# Antibody mutations against a Diaporthales thioesterase domain-containing protein

The target, a thioesterase domain-containing protein from Diaporthales: MADQPSSPNAPISVYTHVSKVWATKITTSQPYSLLIPTIRLASATSDGRVTGRLVLEDQHVNSLGGIHGTTSAAVVDFSAGMAIVARSGGEKTGVSTDIHLSYVASARVGDEVEVECWVNRLGRNLAYTGVEIRKVAREGEGGKVLVTGSHTKFVA

The starting antibody, heavy-chain and light-chain variable domains: VH: QVQLQQSGPRLVRPSQTLSLTCAISGDSVSSEFRTWSWIRQSPSRGLEWLGRTLYLDKTINDYAVSVKSRITVNPDTSRNQFTLQLNSVTPEDTALYYCARALTDIPNPLLIGFAYWGQGTLVTVSS VL: QSALTQPASVSGSPGQSITISCTGTSSDVVVLSALNWYQQHPDKAPKVLLYEVSKRPSGVSSRFSGSKSGNTASLTISGLQAEDQADYHCSSLGIFGRWVFGGGTKLTVL

Here is the predicted structure of the unmutated complex.
Amino acid sequence: MADQPSSPNAPISVYTHVSKVWATKITTSQPYSLLIPTIRLASATSDGRVTGRLVLEDQHVNSLGGIHGTTSAAVVDFSAGMAIVARSGGEKTGVSTDIHLSYVASARVGDEVEVECWVNRLGRNLAYTGVEIRKVAREGEGGKVLVTGSHTKFVA
Amino acid sequence: QVQLQQSGPRLVRPSQTLSLTCAISGDSVSSEFRTWSWIRQSPSRGLEWLGRTLYLDKTINDYAVSVKSRITVNPDTSRNQFTLQLNSVTPEDTALYYCARALTDIPNPLLIGFAYWGQGTLVTVSS
Amino acid sequence: QSALTQPASVSGSPGQSITISCTGTSSDVVVLSALNWYQQHPDKAPKVLLYEVSKRPSGVSSRFSGSKSGNTASLTISGLQAEDQADYHCSSLGIFGRWVFGGGTKLTVL
Repeated sequence: MADQPSSPNAPISVYTHVSKVWATKITTSQPYSLLIPTIRLASATSDGRVTGRLVLEDQHVNSLGGIHGTTSAAVVDFSAGMAIVARSGGEKTGVSTDIHLSYVASARVGDEVEVECWVNRLGRNLAYTGVEIRKVAREGEGGKVLVTGSHTKFVA
Repeated sequence: QVQLQQSGPRLVRPSQTLSLTCAISGDSVSSEFRTWSWIRQSPSRGLEWLGRTLYLDKTINDYAVSVKSRITVNPDTSRNQFTLQLNSVTPEDTALYYCARALTDIPNPLLIGFAYWGQGTLVTVSS
Repeated sequence: QSALTQPASVSGSPGQSITISCTGTSSDVVVLSALNWYQQHPDKAPKVLLYEVSKRPSGVSSRFSGSKSGNTASLTISGLQAEDQADYHCSSLGIFGRWVFGGGTKLTVL
């Protein structure tokens, strides 16, 4: 496996820039490297929209076998910083001031999920993002929404 | 194409510092998304990952807990190599030492195993 | 005590299929979806056979396949050949993204 995946919606420089911050955070932030080290960047665009992919494993699910709320929260927390970086072109991912999530459906071990995070507004001090986690559709299955929400970060 | 050539002493006395060098050809130590690791092998402990260096706009190092207080892994861009320094060695540090590079340069460097290995350097720690 | 446990040895006859297991221990957190398999012949460096449980690098025979179930990953070698006689190591990410190795399995081809 020699080549990086290319997003059809992202300029290569934006995708490459976000990839560097992504790898830095995964390798240096222990909550991410402990819980979601396998999360992968799928796409990034300069308007501040990113997608990531994660295959659910035992550490990602609750005792009933469904995706744990803390897994979803970690994915959201991580992805908002990447969206901000995509939009700003900088390296600051910010510090969360609030995260609001609605857990609307579940997924199980072996399922692949996709987070999509987008910047609604990037101000001098605050970034306002929206987020959705969906189960990745398989041959003929529709992608099911698992989580919706918003995430505000202090970026000054 | 990518080749890793090791050098360094085969005998080190207890309490001294073990220093090994891994010279790189066909790649650059400062190439992004590549991890450069030291791994050792002994009959009693098997294969043991010691630490890594990688470059993502800055040098990022991480080390195994068992050696964290004694180890340094340093890239050297001008010579296109990276080094291992292991301080205060004991006979338990006697092992075959390998340098290694990850298989691919995908954006998650933690997930990829070691595709390129140096030839190995047997280091004996004894009086 | 390794975070990954392998049998010390396995054996098989030419043409058979054999399976080598690699089981995560309860004492350490390991990311089995990042598990790799290495083949090591005497006096040689390890060679990667599989990464991410079942993915095969270019140039590695399709006789080598991998799977996982629960807390155990498996390497299967089909159509066993004399040159498959070697040591086999599993490796995966441990706590905080630091690599761990299993103890290794010596495969003897009878």

The starting heavy chain lies along a helix spanning target Ser19 to Thr27, forms salt bridges with target Lys20, and reaches the loop at target Pro37 to Ile39. The light chain meets target Gln30, Leu34, Arg40 and Glu57. Numbering runs sequentially along each chain, not by an antibody scheme.

All structures and binding changes here are computational predictions, not laboratory measurements.

## Heavy-chain Phe33→Trp and Leu110→Phe

What happens when heavy-chain Phe33→Trp and Leu110→Phe enlarge two hydrophobic side chains? The design comes out behind the start in the prediction. Originally, Phe33 rests against target Ser19 and Lys20, and Leu110 against target Ile26 and Thr27. The mutant cannot be placed reliably. Crowding along the helix is plausible, but neither mutation can be singled out.

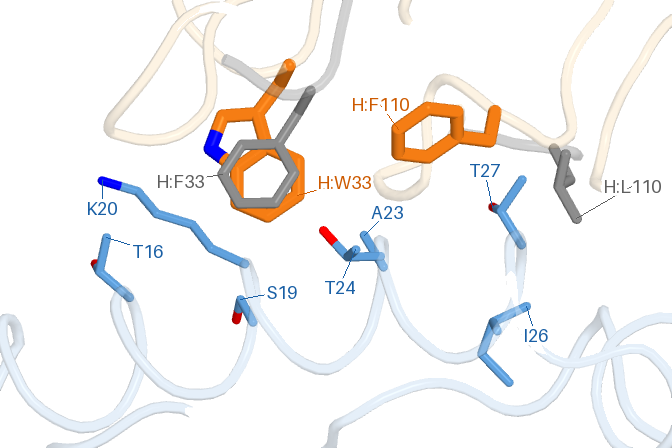
Heavy-chain Phe33→Trp and Leu110→Phe, old side chains gray and new ones orange, with target Ser19, Lys20, Ile26 and Thr27 in blue. The close-ups each come from a single predicted structure, whose polar contacts are dashed; only those that persist from model to model count as bonds in the text.

## Heavy-chain Leu56→Tyr

How does heavy-chain Leu56→Tyr compare with the start, still the running best? It is predicted to weaken binding. Leucine makes a nonpolar contact with target Ala23, whereas the tyrosine design has no dependable placement. A long, rigid ring may fit poorly so close to the helix.

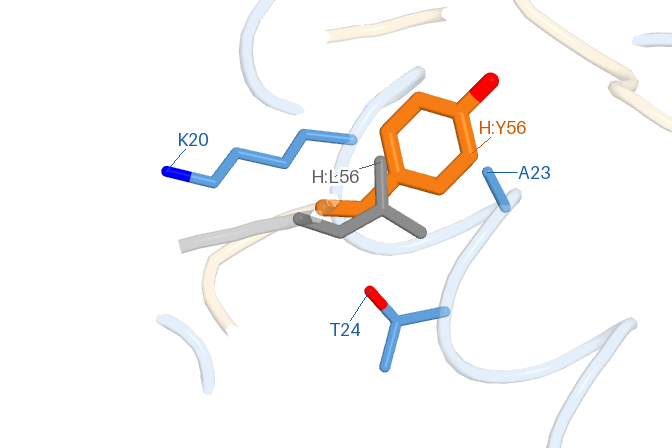
Heavy-chain Leu56→Tyr beside target Lys20, Ala23 and Thr24.

## Heavy-chain Pro107→Phe

What does heavy-chain Pro107→Phe do in the CDR-H3 loop? By the model, the antibody becomes less likely to bind, and the start remains the running best. Proline touches target Ser19; with phenylalanine, the arrangement of the complex is uncertain. This turn may lack room for a large side chain.

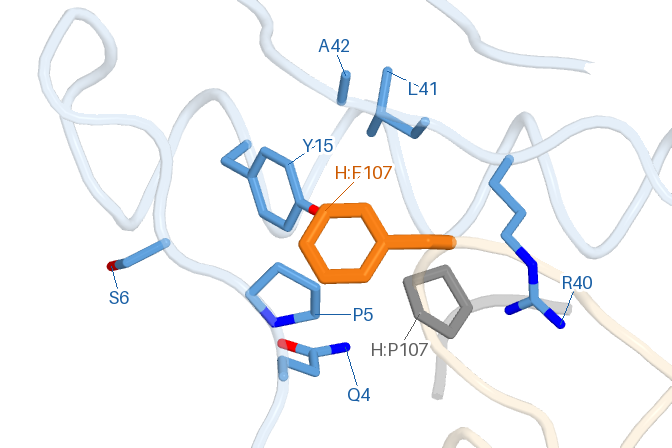
Heavy-chain Pro107→Phe, laid onto the earlier design's pose, with target Tyr15, Arg40 and Leu41.

## Light-chain Ile95→Pro

How does light-chain Ile95→Pro fare in CDR-L3? It is expected to enhance affinity, and this design becomes the running best. Isoleucine leans on target Leu34, which proline only grazes. However, light-chain Phe96 now covers that leucine, and light-chain Ser33 gains a backbone hydrogen bond to target Glu57. Proline restricts the backbone and may help by positioning its neighbours.

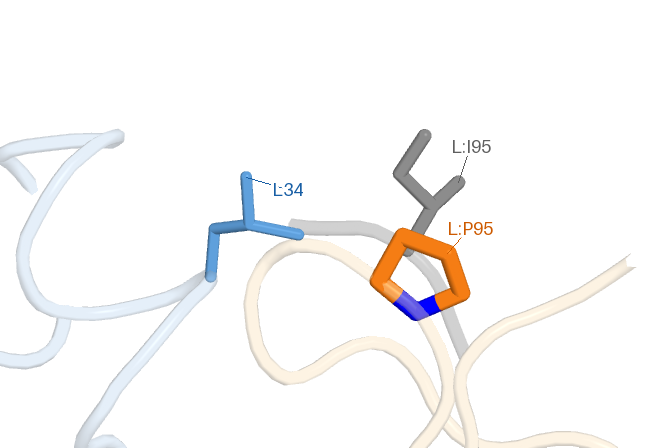
Light-chain Ile95→Pro next to target Leu34.

## Heavy-chain Phe33→Tyr

What follows when heavy-chain Phe33→Tyr adds a hydroxyl? The design is far inferior to the running best by the score. Phenylalanine here lies across target Ser19, Lys20 and Ala23, while the mutant finds no convincing placement. Together with the tryptophan design, this suggests a snug site that tolerates little extra size or polarity.

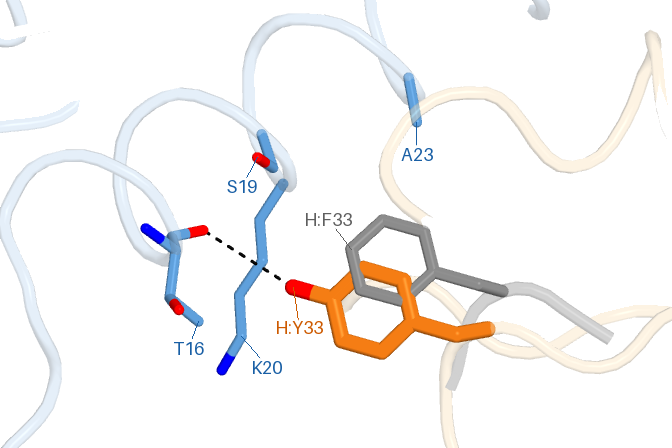
Heavy-chain Phe33→Tyr with target Thr16, Ser19, Lys20 and Ala23.

## Light-chain Val31→Arg

What comes of placing a charge in CDR-L1 with light-chain Val31→Arg? Predicted binding is about the same, so valine stays. Valine contacts target Thr38. Arginine keeps that contact, adds target Pro37 and hydrogen-bonds to the backbone of target Leu34, while light-chain Phe96 gains a backbone hydrogen bond with target Ser33. The cost of ordering and partly dehydrating arginine may cancel these gains.

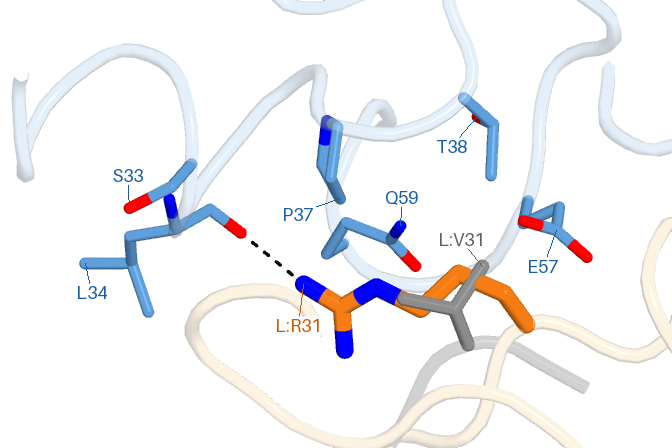
Light-chain Val31→Arg near target Leu34, Pro37 and Thr38.

## Heavy-chain Asn108→Trp and light-chain Phe96→Val

Where does pairing heavy-chain Asn108→Trp with light-chain Phe96→Val lead? The design falls far behind the running best in the prediction. Asn108 hydrogen-bonds to the backbone of target Pro37 and Ile39, and Phe96 covers target Gln30 and Leu34. No trustworthy complex emerges for the mutant. Tryptophan lacks asparagine's amide and valine lacks phenylalanine's reach, so either or both could be responsible.

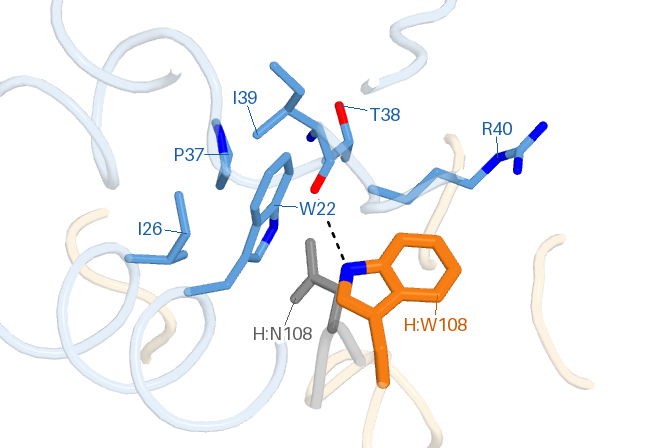
Heavy-chain Asn108→Trp with target Trp22, Pro37, Ile39 and Arg40.

## Light-chain Val31→Phe

What is the effect of light-chain Val31→Phe? It is predicted to strengthen binding greatly, and joins light-chain Pro95 in the running best. Where valine reaches only target Thr38, the ring also meets target Leu35, Pro37, Glu57, Gln59 and His60. Backbone hydrogen bonds appear between light-chain Val30 and target Gln59, and between light-chain Phe96 and target Ser33. Phenylalanine seems to fill a hollow without the cost of burying arginine's charge.

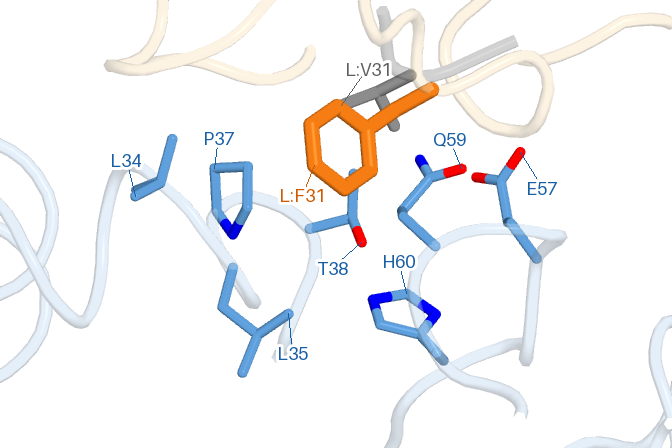
Light-chain Val31→Phe among target Leu35, Pro37, Thr38, Glu57, Gln59 and His60.

## Heavy-chain Leu103→Phe

How does the running best respond to heavy-chain Leu103→Phe? Expected affinity hardly moves, and leucine is retained. Leucine only brushes target Met1, and phenylalanine holds no lasting contact, so the ring apparently has little to grip.

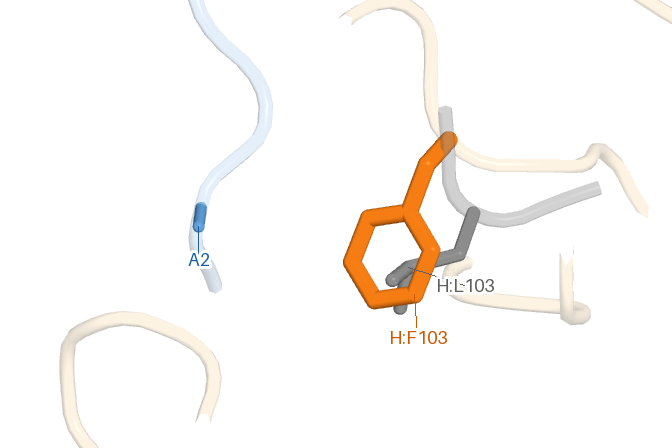
Heavy-chain Leu103→Phe near target Ala2.

## Heavy-chain Ile112→Leu and Tyr116→Leu

What do heavy-chain Ile112→Leu and Tyr116→Leu do together? The design comes out level in the prediction and is not carried forward. Neither position steadily engages the target before or after. Light-chain Phe31 loses its contact with target Glu57, at no evident cost.

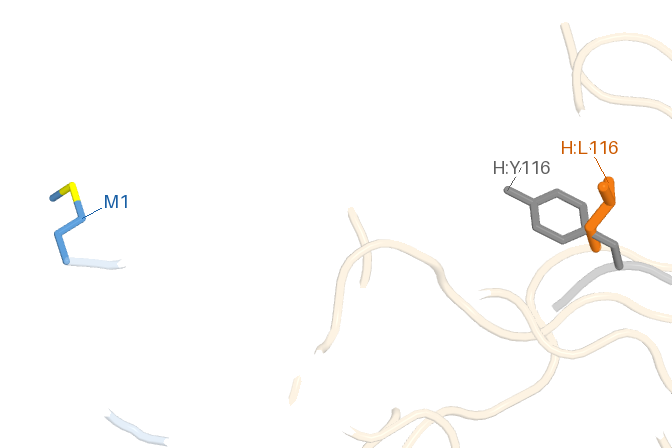
Heavy-chain Tyr116→Leu with target Met1.

## Heavy-chain Ile106→Leu

What happens when heavy-chain Ile106→Leu moves a side-chain branch? By the model, binding is about as likely as before, so the running best stands. Isoleucine has no persistent target contact, and leucine merely skims target Ser19, probably too lightly to matter.

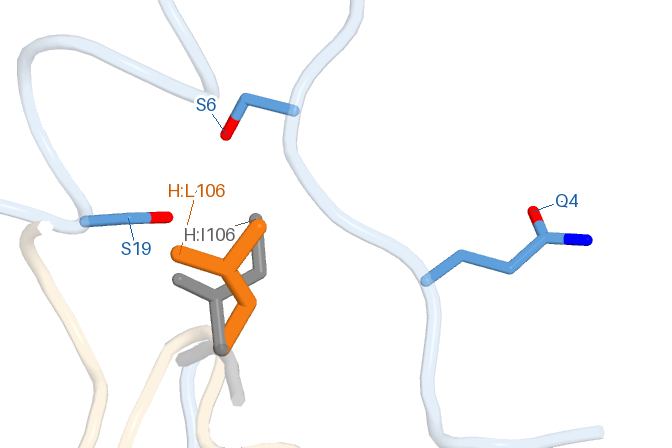
Heavy-chain Ile106→Leu near target Gln4, Ser6 and Ser19.

## Heavy-chain Leu111→Ile

And the reverse exchange, heavy-chain Leu111→Ile? It roughly ties the running best by the score, and leucine stays. Both side chains sit against target Thr38 and Arg40, suggesting that this surface accepts either branching pattern.

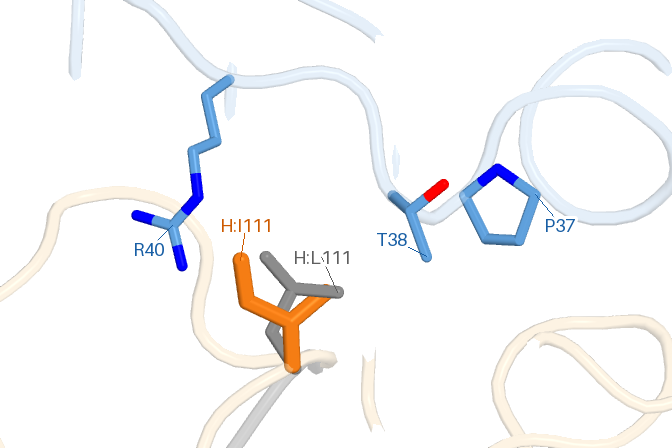
Heavy-chain Leu111→Ile beside target Pro37, Thr38 and Arg40.

## Heavy-chain Ile106→Met

How does the longer side chain of heavy-chain Ile106→Met fare? Predicted affinity is essentially unchanged, and the mutation is set aside. Methionine reaches target Tyr15, where isoleucine has no steady partner, but the contact may only repay the cost of immobilizing a flexible chain.

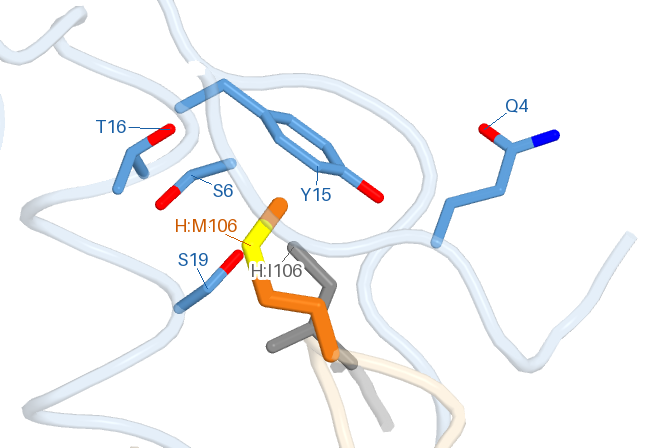
Heavy-chain Ile106→Met with target Tyr15, Thr16 and Ser19.

## Heavy-chain Asp105→His and Pro107→Gly

What results from combining heavy-chain Asp105→His and Pro107→Gly? The design comes out ahead in the prediction, and both mutations enter the running best. Aspartate has no stable target contact, and histidine just grazes target Arg40. Proline, which by now rests on target Leu41, gives way to a glycine that hydrogen-bonds with that residue, backbone to backbone. Heavy-chain Ile106 gains contact with target Tyr15, while light-chain Phe31 loses target Glu57.

Glycine may let the loop approach the target's strand, consistent with the setback for bulky phenylalanine here. Neither mutation appears alone, however, so the credit belongs to the pair.

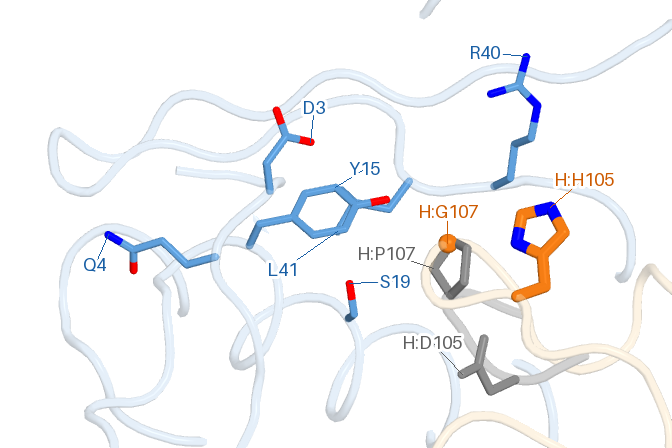
Heavy-chain Asp105→His and Pro107→Gly with target Tyr15, Arg40 and Leu41.

## Light-chain Ser33→Lys

What does light-chain Ser33→Lys bring? Modelled binding holds about steady, so serine remains. Lysine keeps the contact with target Val55 and the backbone hydrogen bond to target Glu57, but trades serine's side-chain bond to that glutamate for contact with target Thr38. Elsewhere, heavy-chain Arg101, Leu103 and Tyr116 engage target Asp3. The gains and the loss may offset each other.

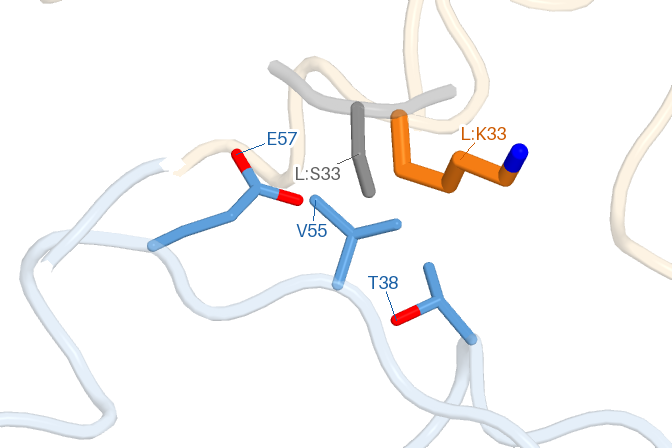
Light-chain Ser33→Lys near target Thr38, Val55 and Glu57.

## Heavy-chain Asn108→Asp and light-chain Phe96→Trp

How do heavy-chain Asn108→Asp and light-chain Phe96→Trp compare with the running best? Together they are expected to reduce affinity sharply, and neither is kept. Aspartate still touches target Arg40 but loses asparagine's hydrogen bonds to the backbone of target Pro37 and Ile39. Tryptophan stays on target Gln30 and Leu34 but loses the packing and backbone bond with target Ser33. The bond between heavy-chain Gly107 and target Leu41 also disappears, although heavy-chain Arg101 gains a salt bridge with target Asp3.

A carboxylate cannot donate hydrogen bonds to backbone carbonyls, which offers a likely explanation, but tryptophan may share the blame.

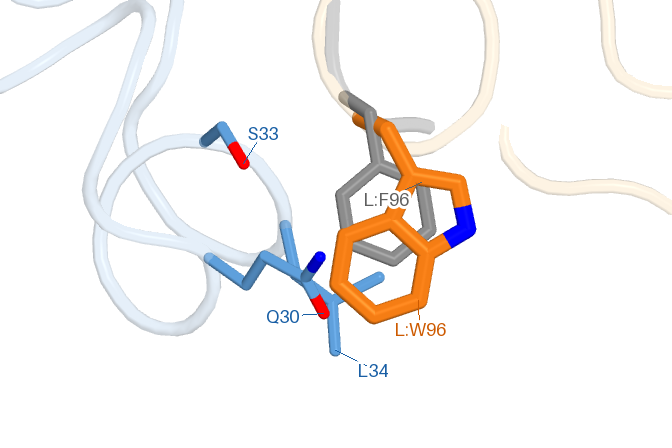
Light-chain Phe96→Trp with target Gln30, Ser33 and Leu34.

## The resulting antibody and the target's preferences

The overall best design carries heavy-chain Asp105→His and Pro107→Gly with light-chain Val31→Phe and Ile95→Pro. By the model, it is far more likely to bind than the start, and its interface is confidently predicted.

Its sequence: VH: QVQLQQSGPRLVRPSQTLSLTCAISGDSVSSEFRTWSWIRQSPSRGLEWLGRTLYLDKTINDYAVSVKSRITVNPDTSRNQFTLQLNSVTPEDTALYYCARALTHIGNPLLIGFAYWGQGTLVTVSS VL: QSALTQPASVSGSPGQSITISCTGTSSDVVFLSALNWYQQHPDKAPKVLLYEVSKRPSGVSSRFSGSKSGNTASLTISGLQAEDQADYHCSSLGPFGRWVFGGGTKLTVL

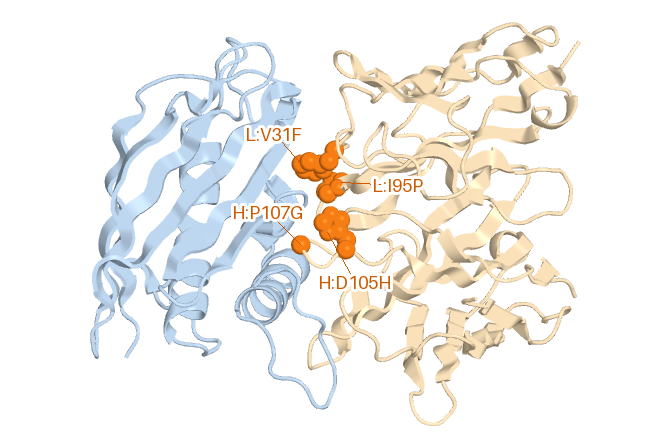
The whole final complex, with the target pale blue, the antibody pale orange and side chains that differ from the start as orange spheres.

On the light chain, the predictions favor an aromatic ring at position 31, against target Leu35, Pro37, Thr38, Gln59 and His60. They also favor proline at 95 beside a phenylalanine at 96 that covers target Gln30, Ser33 and Leu34.

On the heavy chain, they favor hydrogen bonds to the target's backbone: glycine at 107, accompanied by histidine at 105, and a neutral amide at 108. Along the target's helix, the preferred design keeps heavy-chain Phe33, Leu56 and Leu110, with acidic heavy-chain Glu32 and Asp57 around target Lys20.

The predictions argue against larger side chains at heavy-chain 33, 56 and 107. On the evidence of paired mutations only, they also discourage replacing heavy-chain Asn108, heavy-chain Leu110 or light-chain Phe96. Hydrophobic exchanges at heavy-chain 103, 106, 111, 112 and 116 make little predicted difference, as do positive charges at light-chain 31 and 33, even where they add contacts.